# Substitutions in a minibinder against phosphoribosyl-AMP cyclohydrolase

The target was phosphoribosyl-AMP cyclohydrolase from an Omnitrophica bacterium.

Target sequence: MPSITEAVSFSSHGVLPAIVQDYDTGEVIVFGYVNPEALERTAETGLTHLYNRQEKDLKPYGEDSGRVQHVKSIHLSKDSDSILIKVTQSFPPDQPRPRSKFNLRWRPESSSWVEESERGFTPQPSTPQQRTD

Starting binder sequence: MSEEKAEEIKRRVAERYEKFIKSKKPVSAVKLDYGGATIRVVFDKSKDYILVAVFSSVPKKGVPQNVAYRAKTPEEAAKIAIDYFKKLDEN

A model of the two together, with the target as the first chain:
Amino acid sequence: MPSITEAVSFSSHGVLPAIVQDYDTGEVIVFGYVNPEALERTAETGLTHLYNRQEKDLKPYGEDSGRVQHVKSIHLSKDSDSILIKVTQSFPPDQPRPRSKFNLRWRPESSSWVEESERGFTPQPSTPQQRTD
Amino acid sequence: MSEEKAEEIKRRVAERYEKFIKSKKPVSAVKLDYGGATIRVVFDKSKDYILVAVFSSVPKKGVPQNVAYRAKTPEEAAKIAIDYFKKLDEN
């Protein structure tokens, strides 16, 4: 009877910002939006659903790539105007590890956006002491 | 895993599938929990397969965590889930 959408303040465009975070590592995976239907499907199925204005149908996030996100918890901001979805991801057996959508890093020394390799990218050229990454 | 639990899984997957094909919902899932792993069997009207998505917090040698399989029927999907859970019972 009570819906997950009842306490939520959707924007004038009918959507709510959504941050998807890896439950185990804390890494932010993607930033997107939910509308009321996407949020309700996420709660009902236990799989993340994100709104995309260009798509006719709502789908579990990542379904086309064979990846799905199991919802561990859903958190509403204190102002009720954004959500945090903590998830674990599942992959086809022959696929690589998941990547965050946030894979470009600003490099001040070259004034450019540089694609990060996963783990094991080289330290910055500026110092011999290295970051603890 | 007991035979009673395995039969329960078969029944739950079959019943959820039957409700799904009669509904207008584009996606439905049944959540199966056992041995520190969750398996979601996902039905999708836009696909010709059933997804069996494993979300396991249990490290076990030779048993993959966080893997998804495809099945053609709800019976096959249930078998995949049951076979996975039985591996968690083994040493």

All structures and outcomes described here were predicted by computation, and none was checked by experiment.

## The central strands and their neighbouring loops

Trial 1 combined R40Q and V54A in the binder and was predicted to be harmful. On strand 2, R40 had hydrogen-bonded to the target's H70 and T45 backbone while lying against G46 and L47, whereas V54 had only grazed target S90. The variant could not be placed reliably. Glutamine may be too short to reproduce the arginine's bonds, although the two substitutions were not separated.

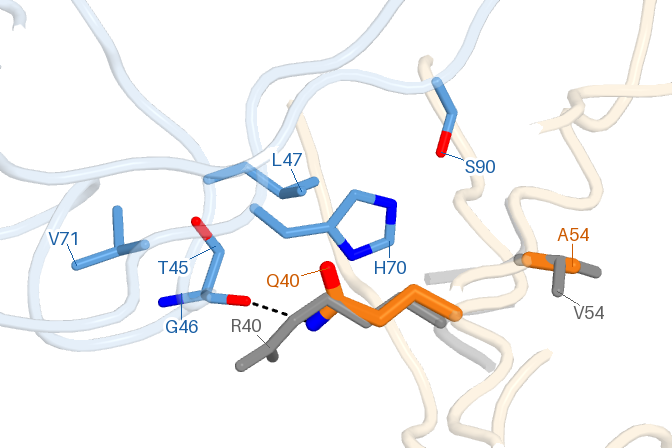
R40Q and V54A near target T45, G46, L47, H70 and S90, with old side chains gray, new ones orange and target residues blue. In every panel, a dashed line is a polar contact in that particular model; the description keeps to bonds found in a majority of the models.

In trial 2, K47R and F55Y were predicted to be harmless but brought no gain, so the starting design remained the incumbent. On strand 3, tyrosine kept the phenylalanine's contacts with target H70 and T88 but lost V68, Q89 and S90. Binder loop residue 47 traded a salt bridge with target D64 for a hydrogen bond to the L58 backbone, near the like charges of R41 and K59.

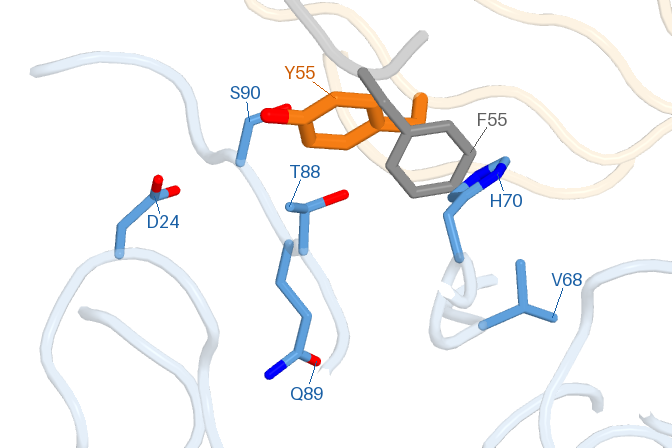
F55Y beside target V68, H70, T88, Q89 and S90.

Trial 3, R16E with F55L, was predicted to be very helpful and became the incumbent. Binder helix position 16 had no steady target contact in either form. Leucine retained target H70, T88, Q89 and S90, releasing V68. The binder shifted, so that its D44 left the like-charged target E63 for a salt bridge with R41, while its V27 and V42 met target R41 and T45, respectively. The smaller leucine may have allowed this repositioning, but R16E could also have contributed.

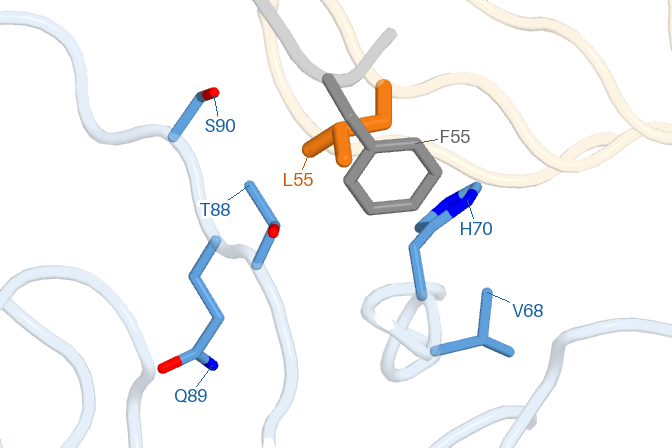
F55L beside target V68, H70, T88, Q89 and S90.

K47L and R70I, paired in trial 4, were predicted to be very harmful. Binder K47 had bonded to the target's L58 backbone, and binder R70 had formed a salt bridge with target E63. Hydrocarbon side chains can make neither interaction, which may explain why no dependable arrangement of the complex emerged.

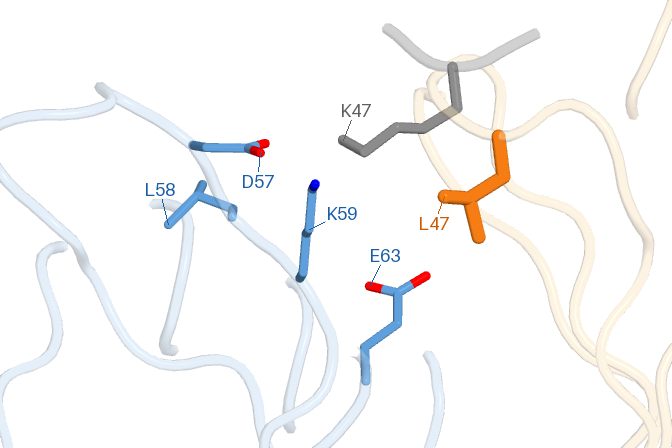
K47L near target D57, L58, K59 and E63.

Trial 5 introduced K5Y and L55D, a pair predicted to be harmless, though it did not displace the incumbent. Binder position 5 made no lasting contact. In a shifted pose, aspartate still touched target H70, hydrogen-bonded to T88 and formed a salt bridge with K72, while the binder's V54 backbone bonded to target H70 and S90. These polar gains perhaps offset losses elsewhere, including the bridge from binder D44 to target R41.

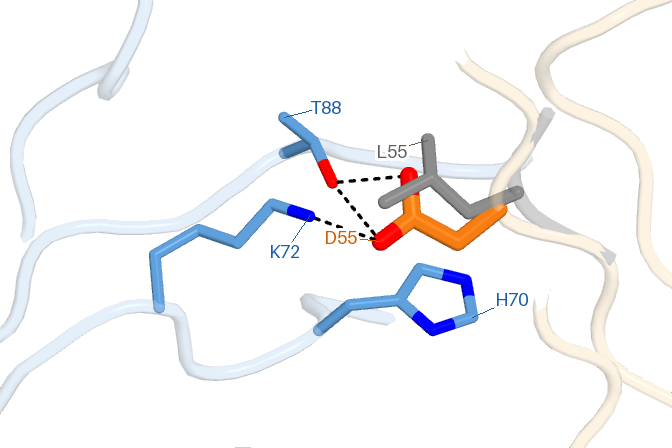
L55D near target H70, K72 and T88, with the old binder superimposed on the new pose.

When trial 6 paired L55D with D89E, the combination was predicted to be harmful. Aspartate 55 made the same contacts as in trial 5, and binder position 89 had no steady partner. The bridge to target R41 was again lost, this time without new backbone bonds from binder V54, which may account for the difference.

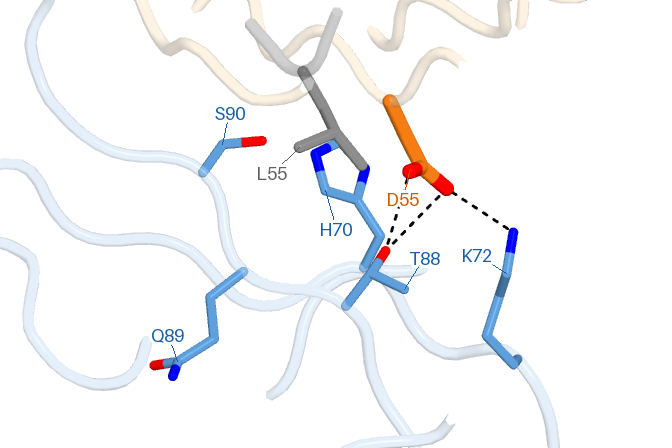
L55D beside target H70, K72, T88, Q89 and S90.

In trial 7, K25F with L55Q was predicted to be strongly harmful. Phenylalanine rested against target E44 but could not replace the lysine's salt bridge to it. Glutamine touched target H70 and bonded to T88, giving up Q89 and S90, and the binder shifted. Either the lost charge pair or the reduced packing could have been responsible.

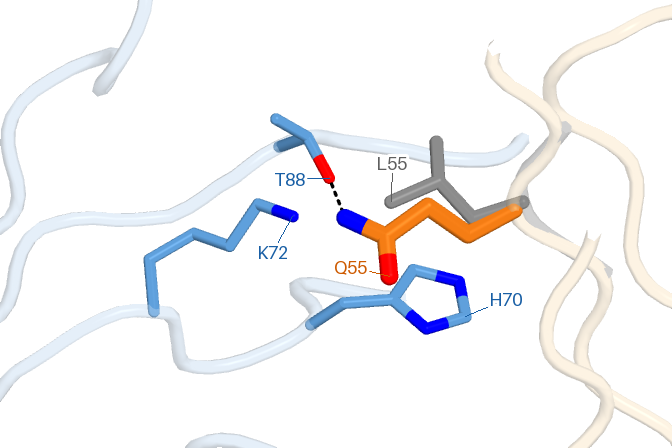
L55Q near target H70, K72 and T88, with the old binder superimposed on the new pose.

## The edge facing target S90 to P93, and the sheet beside it

Trial 8 brought together V30I, V54I and Q65G, which were predicted to be helpful and were carried forward as the new incumbent. Binder position 30 had no steady contact, and position 54 only brushed target H70 before and after. Glycine replaced the glutamine's packing on target S90 with faint contacts to S90 and P92. Elsewhere, salt bridges appeared from binder K47 to target D57 and from binder R70 to target D64, although R70 also approached the like-charged target K59. The benefit therefore seemed indirect and could not be assigned to one substitution.

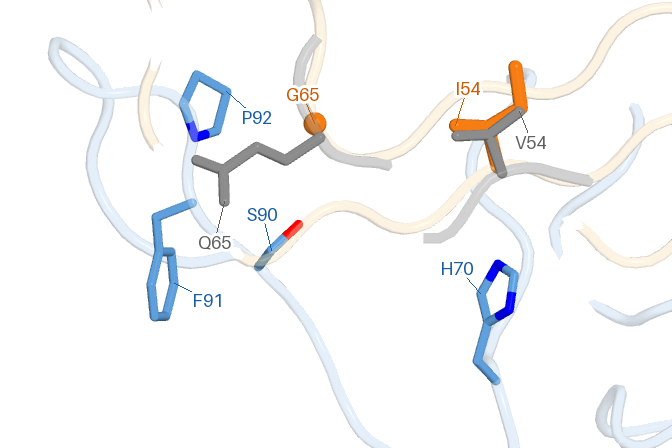
Q65G and V54I near target H70, S90, F91 and P92.

The loop substitutions G35E and P59Y in trial 9 were predicted to be harmless, and the incumbent stood. Tyrosine extended the proline's contact with target P93 to P92 and D94, while binder position 35 remained without a partner. Covering more of this target loop brought no apparent advantage.

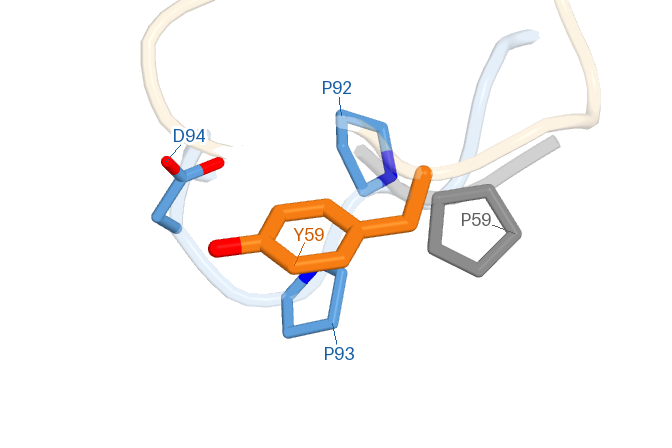
P59Y beside target P92, P93 and D94.

Trial 10 combined A53K with P59Y and was predicted to be very harmful. Binder A53, on strand 3, had sat against target L47, and the variant had no reliable placement. Because P59Y had been tolerated in trial 9, the likelier cause was a long, charged lysine at a small hydrophobic contact.

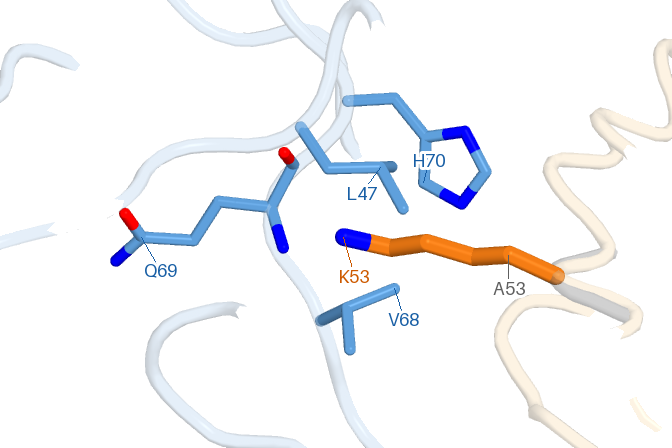
A53K near target L47, V68 and H70, with the variant overlaid on the earlier design's pose.

R40F, S57H and P59F made up trial 11 and were predicted to be strongly harmful. Binder F40 lay against target L47 and H70 but could not supply the arginine's hydrogen bonds. Binder residue 57 still barely reached target S90, and F59 added contact with target P92. The missing hydrogen bonds offered the most plausible explanation, though R40F was not tested alone.

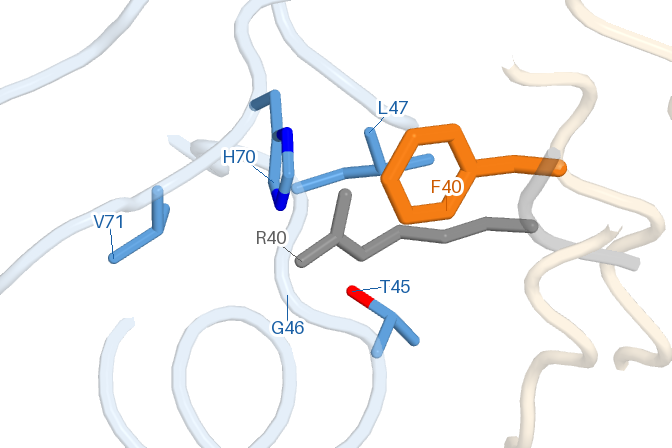
R40F beside target T45, G46, L47 and H70.

## Strands 3 and 4

In trial 12, L55E with S56T was predicted to be very harmful. Like aspartate earlier, glutamate touched target H70, bonded to T88 and paired with K72, while threonine lost the serine's faint contact with target S90. The pose shifted, and binder N66 and A68 on strand 4 lost their hydrogen bonds to the target backbone at V68 and G66. The new salt bridge apparently did not compensate.

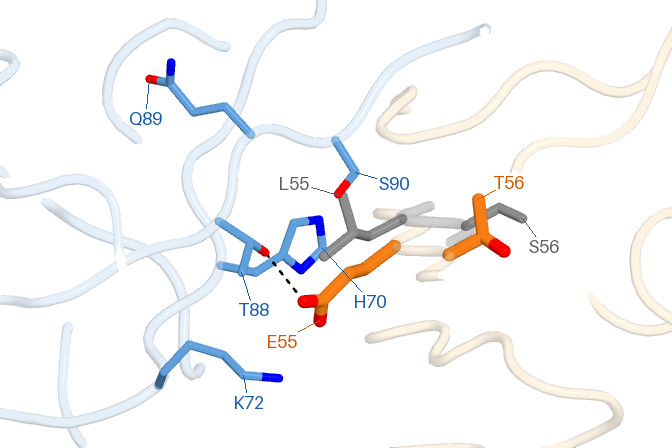
L55E and S56T near target H70, K72, T88 and S90.

Trial 13 altered strand 4 with N66W and R70H, which were predicted to be severely harmful. Tryptophan exchanged a hydrogen bond to the target's V68 backbone for packing against R67 and F91. Histidine hydrogen-bonded to target E63 but, being shorter and mostly uncharged, did not reproduce the arginine's salt bridges with E63 and D64. Both losses may have mattered.

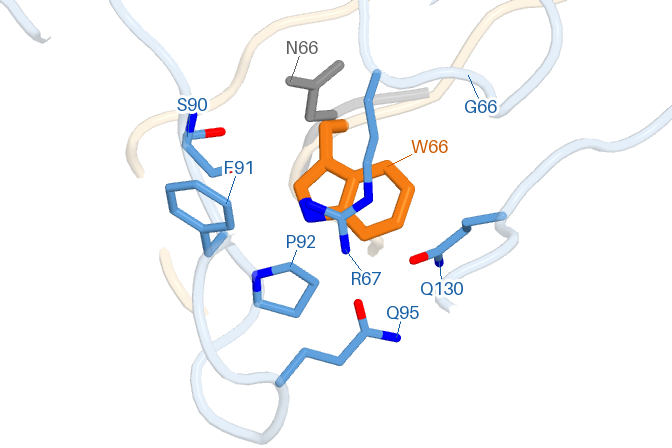
N66W near target G66, R67, S90, F91 and P92.

For trial 14, the combination of L51R, I54L and K60R was predicted to be very harmful. Binder L51 had rested on target P60 and E63, whereas binder I54 and K60 had made little or no contact. Arginine may have been too long for the leucine's space despite the nearby acid, but no trustworthy pose was available to show this.

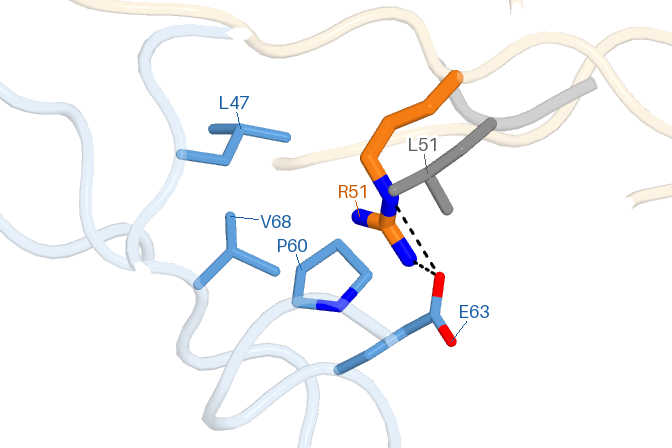
L51R beside target L47, P60, E63 and V68.

## The patch around target T45, L47 and H70

Trial 15 paired R40K with L55V and was predicted to be strongly harmful. Lysine bonded to the target's G46 backbone in place of the arginine's bonds to T45 and H70. Valine kept target H70 but no longer reached T88 or S90, and binder K47 and A68 lost their bonds to the target backbone. Preserving charge and hydrophobicity thus seemed insufficient when shape and reach changed.

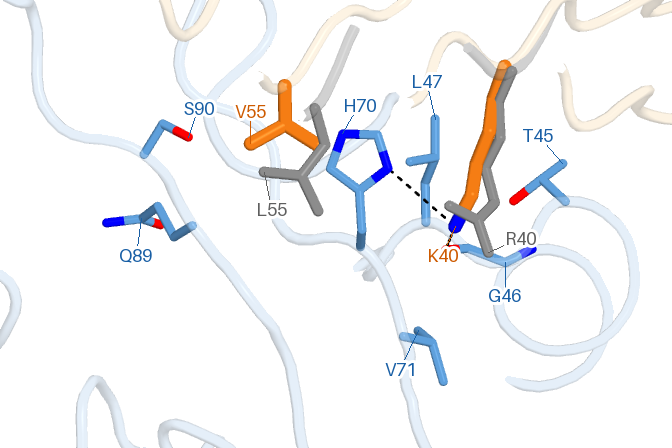
R40K and L55V near target T45, G46, L47, H70 and S90.

Together, S28Y, R40Y and G65P were predicted to be very harmful in trial 16. Of the arginine's contacts, Y40 kept only one with target H70, now without a hydrogen bond. Proline settled against target S90, F91 and P92, and binder position 28 had no steady partner. As in trial 11, extra peripheral packing did not appear to make up for the arginine.

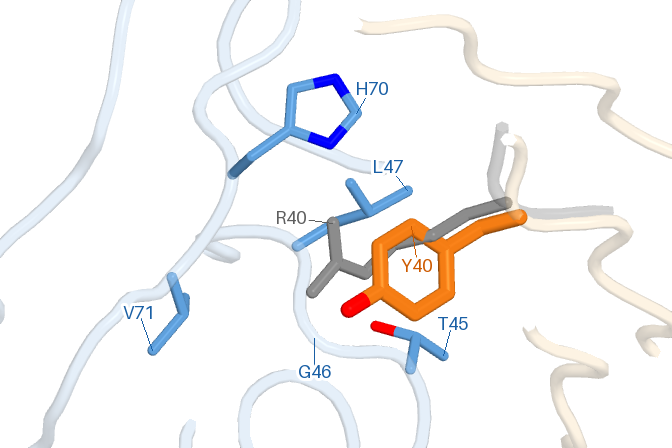
R40Y beside target T45, G46, L47 and H70.

Trial 17, comprising R40Q, A53Y and K61W, was predicted to be severely harmful. Binder R40 and A53 had both touched target L47, while binder K61 had no regular contact. The variant's position was uncertain, but shortening the arginine and putting a large ring beside it plausibly disrupted their shared patch.

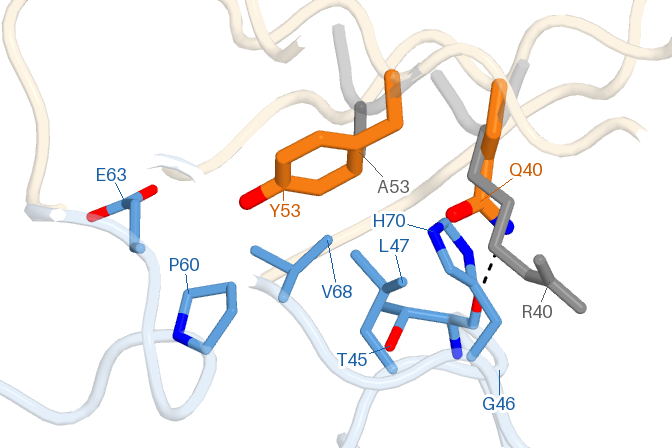
R40Q and A53Y near target T45, L47, P60, V68 and H70.

In trial 18, Y49N and A53E were predicted to be very harmful. Binder Y49 had both lain against and hydrogen-bonded to target E63. Asparagine may have fallen short of that partner, and glutamate, like lysine before it, was probably ill suited to the alanine's place against target L47. Neither inference could be checked, as the complex was not modelled with confidence.

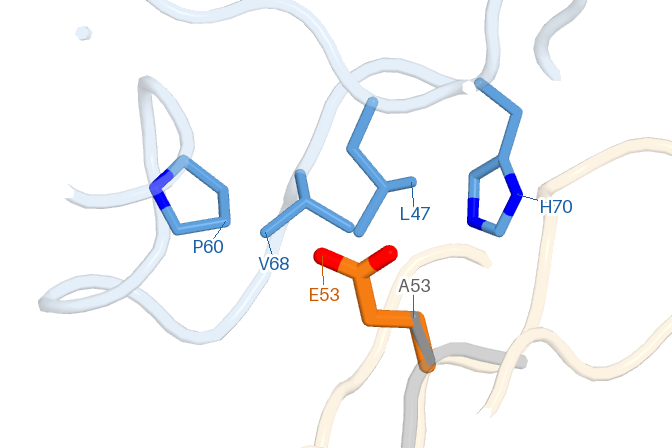
A53E near target L47, P60, V68 and H70, with the variant overlaid on the earlier design's pose.

R40W with D44E, in trial 19, was predicted to be strongly harmful. Tryptophan lacks the branched donor group with which binder R40 had linked target T45 and H70, and lengthening binder D44 may have disturbed its salt bridge with target R41. The variant found no dependable placement, leaving the share of each substitution unresolved.

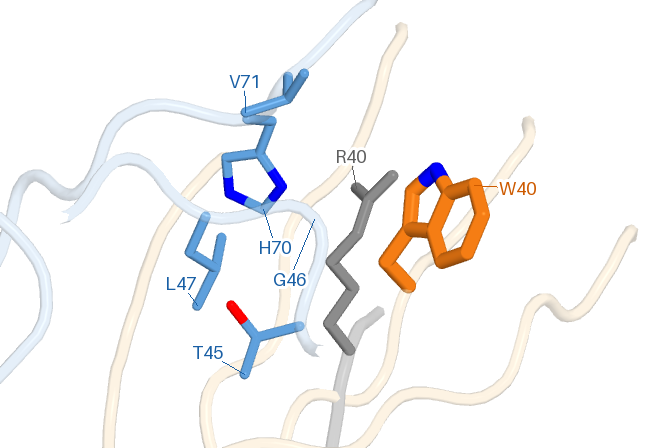
R40W near target T45, G46, L47 and H70, with the variant overlaid on the earlier design's pose.

## The interface as a whole

The best design was the incumbent from trial 8, carrying R16E, V30I, V54I, F55L and Q65G. It was predicted to be far better than the start, with a confidently modelled interface.

Final binder sequence: MSEEKAEEIKRRVAEEYEKFIKSKKPVSAIKLDYGGATIRVVFDKSKDYILVAILSSVPKKGVPGNVAYRAKTPEEAAKIAIDYFKKLDEN

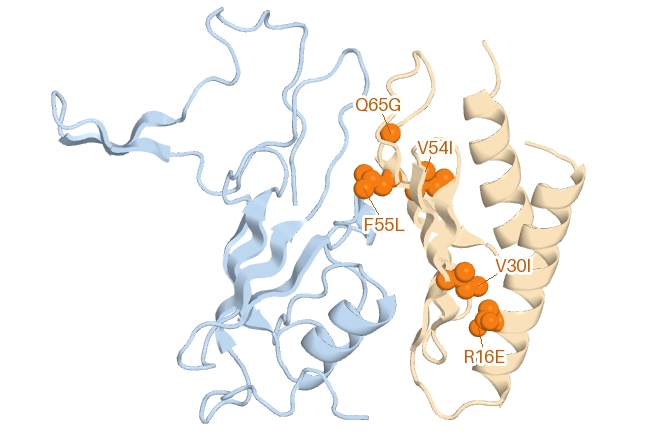
The final complex, with the target pale blue, the binder pale orange and side chains that differ from the start as orange spheres.

The predictions favored a binder sheet with arginine at position 40, hydrogen-bonded to the target's T45 backbone and H70. Every variant replacing it fared worse, though always alongside other substitutions. Around it, the best design used small to medium hydrophobic side chains: V27, A29 and V42 against target T45, A53 against target L47, L51 against target P60 and E63, and L55 against target H70, T88 and S90. Position 55 allowed some latitude, since aspartate was tolerated in one of two pairings.

Polar contacts surrounded this centre. The favored arrangement paired binder K25 with target E44, binder D44 with target R41, binder K47 with target D57, and binder R70 with target E63 and D64. Binder Y49 also bonded to target E63, while binder K47, N66 and A68 held the target backbone. The predictions argued against charged or bulky residues at binder positions 51 and 53, and against trading hydrogen bonds or salt bridges for aromatic packing. They showed no reward for larger side chains against target P92 and P93.